# Mutational analysis of a nanobody designed against FlgN

The target is the FlgN protein from Halodesulfovibrio.

Target sequence: MRVQPMDELITLLSKQAEQIEKLESHAATLAHDPQQIQRYRCILEEKARLLSGLAHLSQPITKKMPPEKATPVQHMLNRFSQSATTSMRIGSPFYMSALLYPQDHQPGQPNDLQLFIQQLKEQE

Starting nanobody, numbered sequentially rather than by an antibody scheme: AVQLQASGGGFVQPGGSLRLSCAASGFTVSDAMFGWFRQAPGKEREFVSYIDRGGDDTYYEDSVKGRFTISRDNSKNTVYLQMNSLRAEDTATYYCAALLPVRVDGRYRSNPYWGQGTQVTVSS

Computed backbone of the complex, before any changes:
């Protein structure tokens, strides 16, 4: 059976979102300990690294999609990856921590990647 | 409760100066990383500056380097952004945020707490 490109994309993005959530949960457990600040920073850097590669990782799938569906998806993924790339160029763990979290985000709400995945699922 | 109050925005002519303040309550500013982001209407959020916890390590986006200075006054529990040589392109809503390495409401977080935005308008 052939897998639809949108379903393949949702699977890939969901796996990445789960990995990022695990990194964020791990970082949260270290936030209290000054002796662990370098590990805390390293975890945030890994979050940025995963996001920075996301658009490229998704390209083989999005190239299979009709252009009218692919273009807005590629645009959003490029925004996620470009912001992450910028955060690593600056070298700011603070910027990395804000990736996926707009200034009006409330605790308990999904982050921007999780919302994007929900929107993709609802289009199917 | 953790609160951040940003103030000091306003209207200024090109070449002028403003100082933004981010007053913290519910935690000690030396325990947190603080940063400033800005967002103009219809544009992506930009990182401006951050100050690392406990130290004098500061970082700036290239477009503001040499013109903006982030600083901390522990006696007033406040972080500042001194903005000199202001240009029309600096017009934006400025947001301060804190990344806390301590429990807030019984939980650690891996993403920032945000203050309300303060408007800076530089007439061209």
């Amino acid at each position: 059976m052939r897998v639809q490109p949108m379903d393949e994309l949702i699977t890939l993005l969901s796996k990445q979102a789960e990995q990022i959530e695990k990194l964020e949960s791990h970082a949260a457990t270290l936030a209290h300990d000054p002796q662990q600040i370098q590990r805390y920073r390293c975890i945030l850097e890994e979050k940025a690294r995963l996001l920075s590669g996301l658009a490229h990782l998704s390209q083989p799938i999005t190239k299979k999609m009709p252009p009218e569906k692919a273009t807005p998806v590629q645009h959003m993924l490029n925004r996620f990856s470009q912001s992450a790339t910028t955060s690593m160029r600056i070298g700011s763990p603070f910027y990395m921590s804000a990736l996926l979290y707009p200034q009006d985000h409330q605790p308990g709400q999904p982050n921007d990647l999780q919302l994007f995945i929900q929107q993709l699922k609802e289009q199917e | 409760a953790v609160q951040l109050q940003a103030s000091g925005g306003g209207f200024v002519q090109p070449g002028g100066s403003l100082r933004l303040s981010c007053a913290a309550s519910g935690f000690t500013v030396s325990d947190a990383m603080f940063g400033w982001f800005r967002q103009a209407p219809g544009k992506e959020r930009e990182f401006v500056s951050y100050i690392d916890r406990g130290g004098d390590d500061t970082y700036y986006e290239d477009s503001v380097k040499g013109r903006f200075t982030i600083s901390r006054d522990n006696s007033k529990n406040t972080v500042y952004l001194q903005m000199n040589s202001l240009r029309a392109e600096d017009t934006a809503t400025y947001y301060c945020a804190a990344l806390l390495p301590v429990r807030v409401d019984g939980r650690y977080r891996s993403n920032p707490y945000w203050g309300q935005g303060t408007q800076v308008t530089v007439s061209s």

All structures and binding effects here are model predictions and may differ from what experiments would show.

## Trial 1

The starting nanobody receives isoleucine in place of Pro101, lysine in place of Arg107 and glutamate in place of Ser110, all in CDR3. In simulations of the complex, this variant is predicted to bind more favorably than the starting design and becomes the reference, the design on which further mutations are made and judged.

Pro101 only grazes target His32, whereas Ile101 rests against target Ala31 and His32. Ser110 lies against target Glu24, while the longer Glu110 hydrogen-bonds to target Tyr40 and Ser97. Lys107 makes only marginal contact. The gains apparently outweigh the loss of hydrogen bonds from framework Gln39 and Arg45, although no single mutation can be credited.

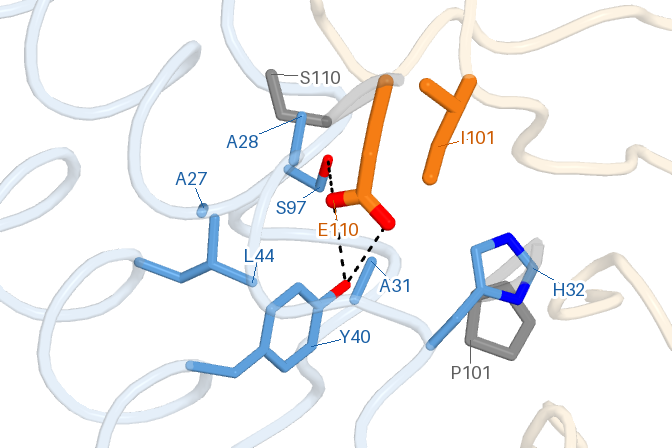
Glutamate in place of Ser110 and isoleucine in place of Pro101 near target Ala31, His32, Tyr40 and Ser97, with old side chains gray, new ones orange and target residues blue. These views use one predicted model apiece and draw its polar contacts as dashes; only those that persist from model to model count as bonds in the text.

## Trial 2

Proline returns in place of Ile101, and arginine in place of Lys107. Relative to the reference, the pair is predicted to strongly disfavor complex formation and is not kept.

Pro101 gives up the close fit against target Ala31 and His32, while position 107 stays peripheral with either side chain. The loss of isoleucine's nonpolar contact is therefore the likelier cause.

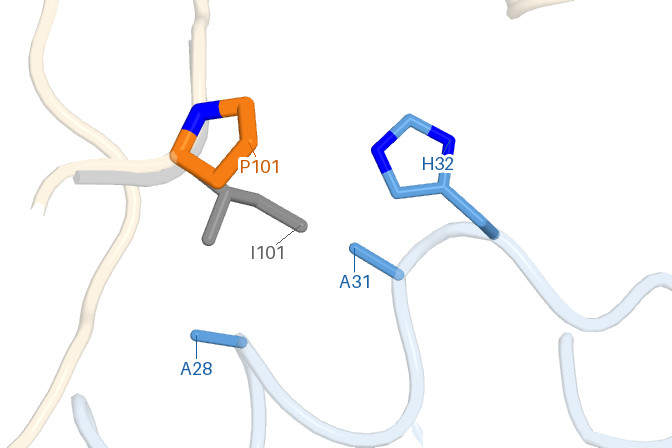
Proline in place of Ile101, beside target Ala28, Ala31 and His32.

## Trial 3

With glutamine in place of Asn111 in CDR3, binding is predicted to be better, and this variant becomes the reference.

Both amides lie against target Pro107, but glutamine also hydrogen-bonds to the backbone and side chain of target His105. Its extra methylene group probably brings the amide within reach of this loop. Binder Met33 also gains contact with target Tyr40.

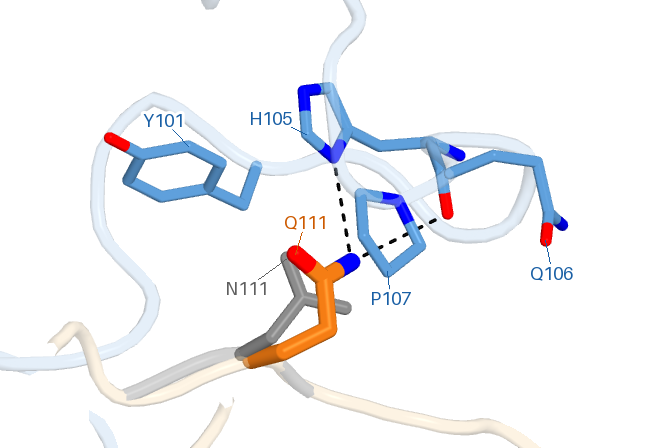
Glutamine in place of Asn111, beside target His105, Gln106 and Pro107.

## Trial 4

CDR3 takes arginine in place of Lys107, glutamate in place of Arg109 and aspartate in place of Glu110. In simulations, the variant is predicted to bind far less favorably than the reference and is discarded.

No reliable bound structure emerges, so the new contacts are unknown. In the reference, Arg109 lies against target Glu24 and Tyr101, and a glutamate there might be repelled by Glu24. Aspartate at 110 may also be too short to bridge target Tyr40 and Ser97.

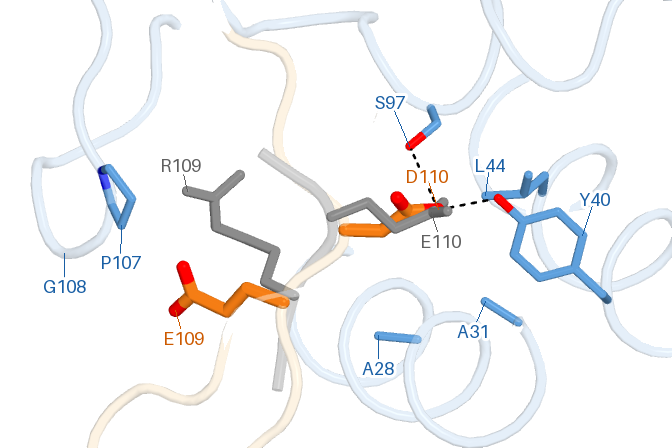
Aspartate in place of Glu110 and glutamate in place of Arg109, with target Tyr40, Ser97 and Pro107.

## Trial 5

This trial puts tryptophan in place of Arg53 in CDR2 and proline in place of Arg109 in CDR3. Together they seem to strongly disfavor formation of the modelled complex, and the reference stands.

The variant cannot be placed on the target with confidence. It removes side chains that meet target Ala31 and His32 (Arg53) and target Glu24 and Tyr101 (Arg109). A bulky indole or a proline-constrained backbone could each be responsible.

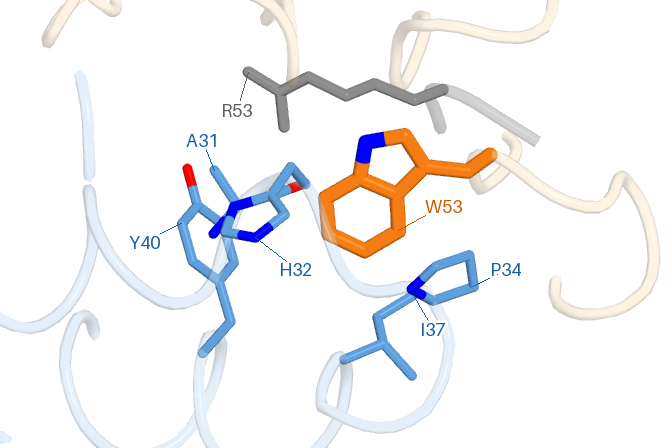
Tryptophan in place of Arg53, near target Ala31, His32 and Ile37.

## Trial 6

With tryptophan in place of Tyr108 in CDR3, binding is expected to be comparable, so tyrosine stays.

The hydrogen bond to target Ser25 comes from this residue's backbone and survives the change of ring. Binder Gln111 loses its bond to the backbone of target His105, without evident net cost.

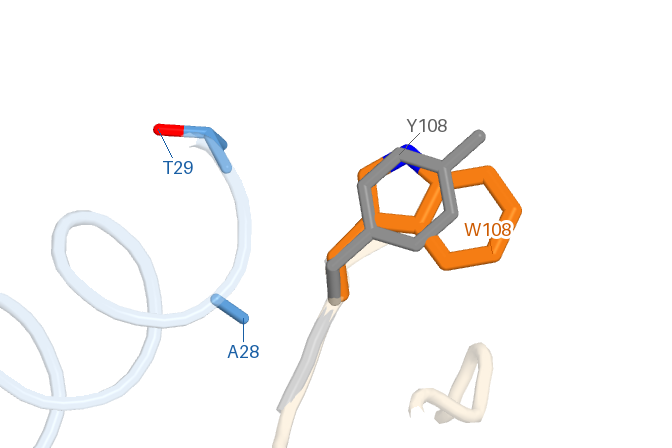
Tryptophan in place of Tyr108, near target Ala28 and Thr29.

## Trial 7

The binder receives serine in place of Arg53, valine in place of Arg109 and arginine in place of Pro112. The simulated variant is expected to bind much less favorably than the reference and is dropped.

The smaller residues at 53 and 109 lose the contacts the arginines make. Arg112 in CDR3 hydrogen-bonds to target Ser97 but brings positive charge close to target Lys47, and binder Gln111 loses its bonds to target His105. New salt bridges from binder Glu61 and Asp62 to target Arg89 apparently do not compensate.

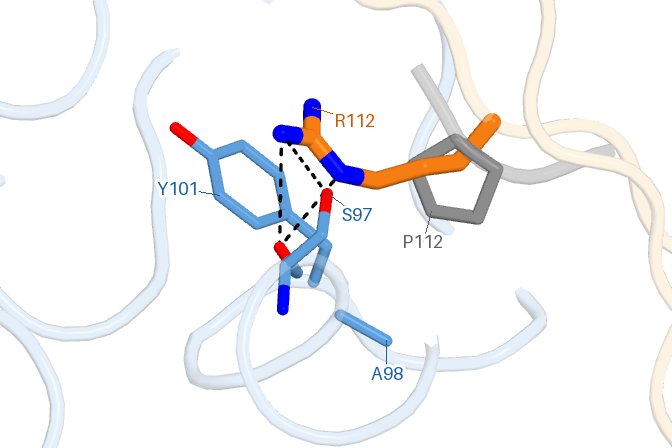
Arginine in place of Pro112, beside target Ser97, Ala98 and Tyr101.

## Trial 8

The mutations are lysine in place of Tyr50 and asparagine in place of Arg53 in CDR2, with phenylalanine in place of Gln111. Relative to the reference, they are predicted to disfavor complex formation sharply, and none is retained.

Without a trustworthy structure, only the old contacts offer clues. Tyr50 covers target Ser92, Pro93 and Phe94, a largely nonpolar patch that probably suits lysine poorly. Phenylalanine's ring also cannot reproduce glutamine's hydrogen bonds to target His105.

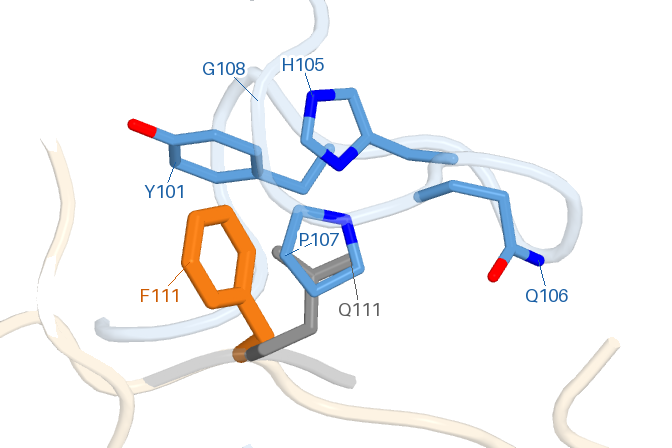
Phenylalanine in place of Gln111, near target Tyr101, His105 and Pro107.

## Trial 9

If methionine is put in place of Glu110, predicted binding is far poorer, so glutamate remains.

The bound arrangement is uncertain. Methionine has similar reach but lacks the carboxylate that accepts hydrogen bonds from target Tyr40 and Ser97, which suggests that filling this space is not enough.

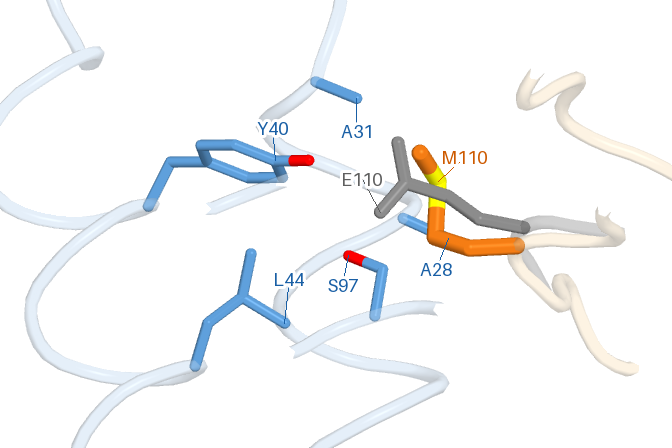
Methionine in place of Glu110, with target Tyr40, Leu44 and Ser97.

## Trial 10

This variant has isoleucine in place of Gly35 in CDR1 and asparagine in place of Asp52 in CDR2. In simulations, it is predicted to bind more favorably than the reference, which it replaces.

Glycine scarcely reaches target Phe94, whereas isoleucine nestles against target Phe94 and Tyr95. Framework Trp114 also gains contact with Phe94 as framework Phe37 loses it. Asp52 has no steady partner in the outgoing reference, and Asn52 merely brushes target Ile37. Better burial of the target's aromatic rings is thus the plausible explanation, although the mutations are not tested separately.

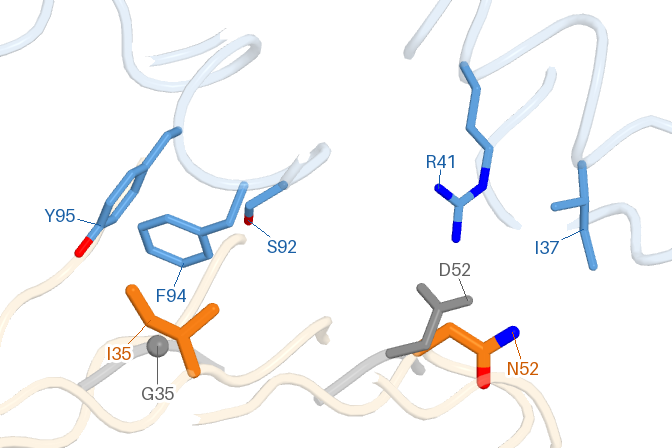
Isoleucine in place of Gly35 and asparagine in place of Asp52, with target Ile37, Arg41, Phe94 and Tyr95.

## Trial 11

Serine in place of Asp56 in CDR2, together with tryptophan in place of Tyr108, seems to leave modelled complex formation unaffected. Neither is adopted.

Position 56 has no steady target contact before or after, and either ring at 108 only skims target Glu24, Ser25 and Ala28. The salt bridge from binder Asp57 to target Arg41 disappears, suggesting that it is dispensable.

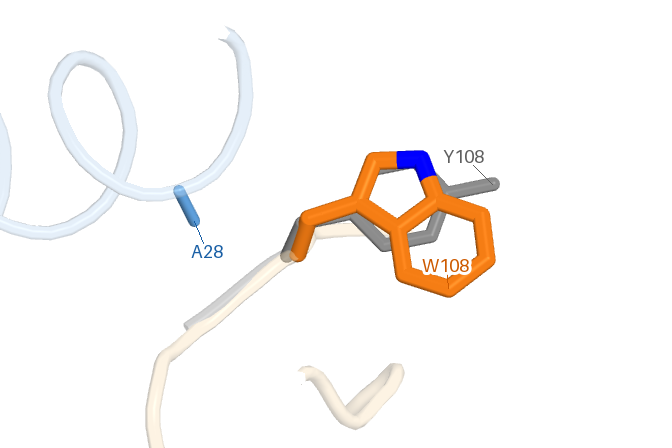
Tryptophan in place of Tyr108, near target Ala28.

## Trial 12

If tryptophan in place of Tyr108 is the only mutation to the present reference, binding is expected to be comparable. The reference is unchanged.

Trp108 makes a backbone hydrogen bond to target Ser25 where tyrosine has only glancing contacts, but the larger ring appears to find nothing more to grip.

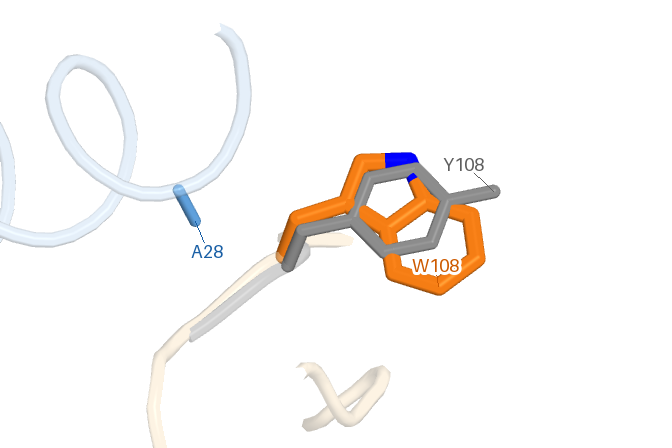
Tryptophan in place of Tyr108, shown with target Ala28.

## Trial 13

In simulations, the variant with aspartate in place of Glu110 is computed to bind far less favorably than the reference and is set aside.

Aspartate keeps the charge and the hydrogen bond to target Tyr40, but loses the bond to target Ser97 and the snug fit against target Ala28 and Tyr40. Together with trial 9, this implies that the site needs both the carboxylate and the length of glutamate.

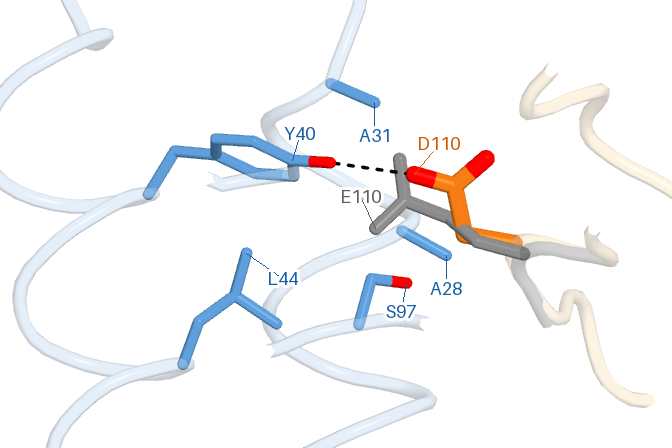
Aspartate in place of Glu110, with target Ala28, Tyr40 and Ser97.

## Trial 14

Relative to the reference, methionine in place of binder Ala98 in CDR3 is predicted to disfavor complex formation, and alanine is kept.

Either residue makes only slight contact with target Phe94, so the contacts do not explain the decline. The larger side chain may crowd the base of the binder's own loop.

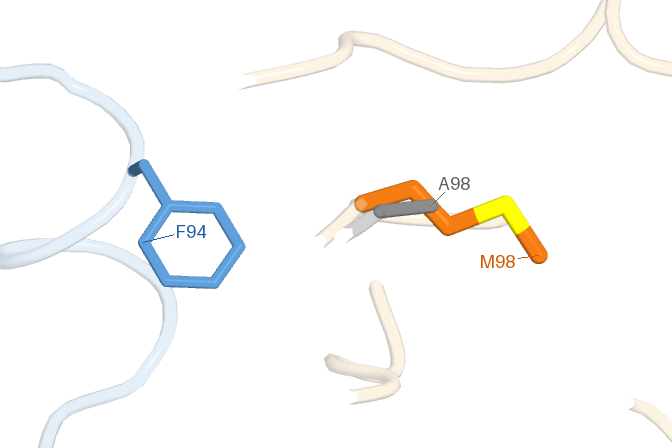
Methionine in place of binder Ala98, near target Phe94.

## Trial 15

With serine in place of Gly54 in CDR2 and tryptophan in place of Tyr108, computed binding is comparable, and neither is carried forward.

Gly54 has no steady target contact, and serine only grazes target Pro34. Position 108 keeps its light touch on target Glu24, Ser25 and Ala28. Both sites appear to lie at the rim of the interface.

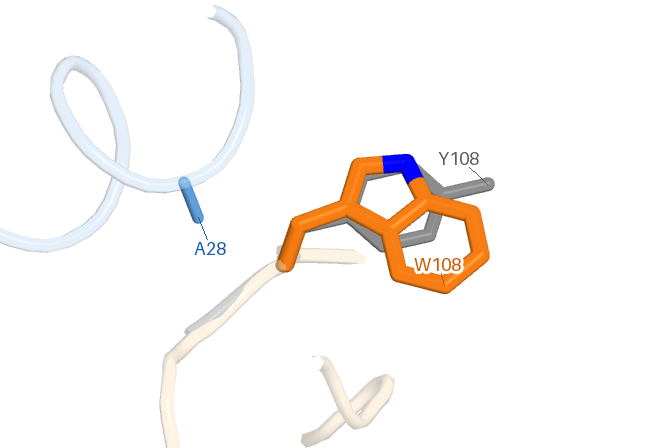
Tryptophan in place of Tyr108, beside target Ala28.

## Trial 16

With lysine in place of Pro112, the simulated nanobody is predicted to bind far less favorably than the reference, which is retained.

Proline sits against target Phe94, Ala98 and Tyr101, while the lysine variant yields no dependable structure. A long, charged chain probably suits this nonpolar recess poorly and might, like arginine in trial 7, approach target Lys47.

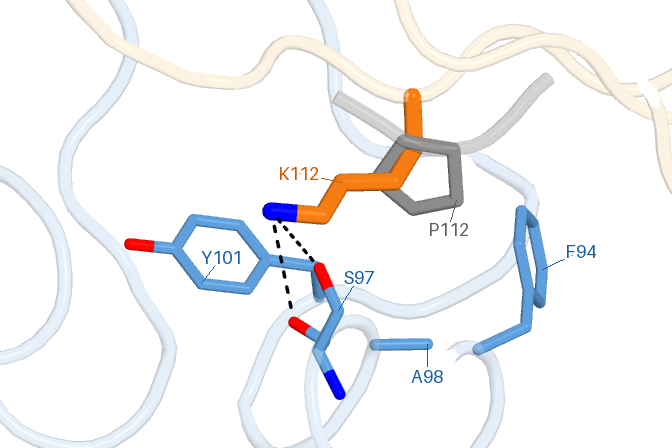
Lysine in place of Pro112, with target Phe94, Ala98 and Tyr101.

## Trial 17

Threonine in place of Pro112 is predicted to strongly disfavor complex formation relative to the reference, so proline stays.

Threonine still meets target Phe94 and Ala98 but loses target Tyr101. Elsewhere, binder Phe47 parts from target Ser92, and target Arg41 trades its salt bridge with binder Asp57 for a hydrogen bond with binder Tyr59. Since even a small, neutral residue fares poorly, proline's ring shape and backbone rigidity probably matter.

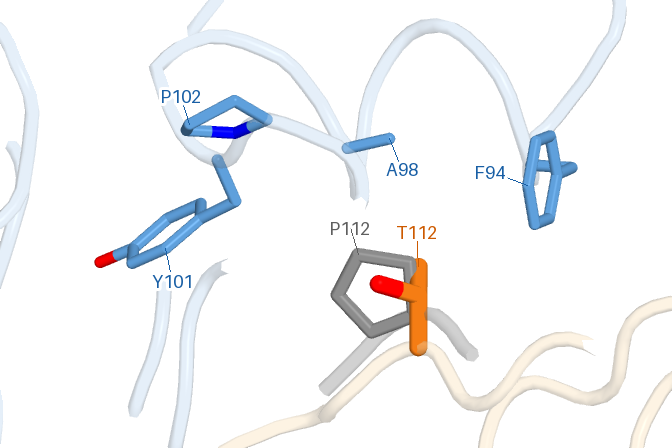
Threonine in place of Pro112, beside target Phe94, Ala98 and Tyr101.

## Final design and target preferences

The best design overall is the reference from trial 10, which carries Ile35, Asn52, Ile101, Lys107, Glu110 and Gln111. It is predicted to bind far better than the starting nanobody, with a confidently modelled interface.

Final sequence: AVQLQASGGGFVQPGGSLRLSCAASGFTVSDAMFIWFRQAPGKEREFVSYINRGGDDTYYEDSVKGRFTISRDNSKNTVYLQMNSLRAEDTATYYCAALLIVRVDGKYREQPYWGQGTQVTVSS

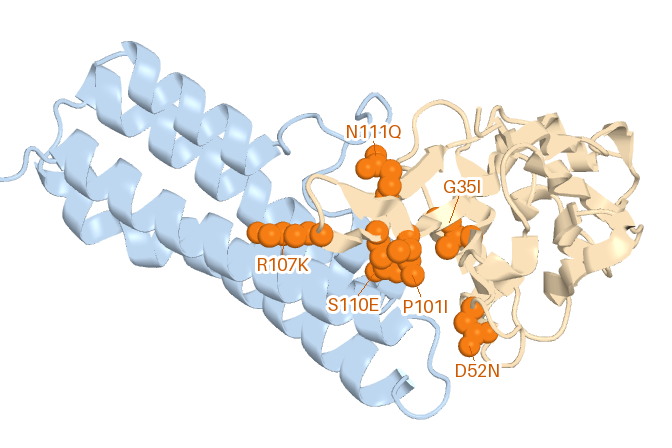
The final complex, with the target pale blue, the binder pale orange and side chains that differ from the start as orange spheres.

The predictions favor a nonpolar cover over target Pro93, Phe94 and Tyr95, supplied by binder Met33, Ile35, Phe47, Tyr50, Ala97, Leu99, Pro112 and Trp114. Nearby, binder Ile101 and Arg53 rest on target Ala31 and His32, and binder Arg109 on target Glu24 and Tyr101. The predictions also favor polar side chains with enough reach: glutamate at 110 for target Tyr40 and Ser97, and glutamine at 111 for target His105.

In the binder, they argue against shortening Glu110 or making it nonpolar, replacing Pro112, or enlarging Ala98. Replacing Tyr50, Arg53 or Arg109 also looks risky, though these are changed only alongside other mutations. The substitutions tried at positions 54, 56 and 108 are tolerated but bring no predicted gain.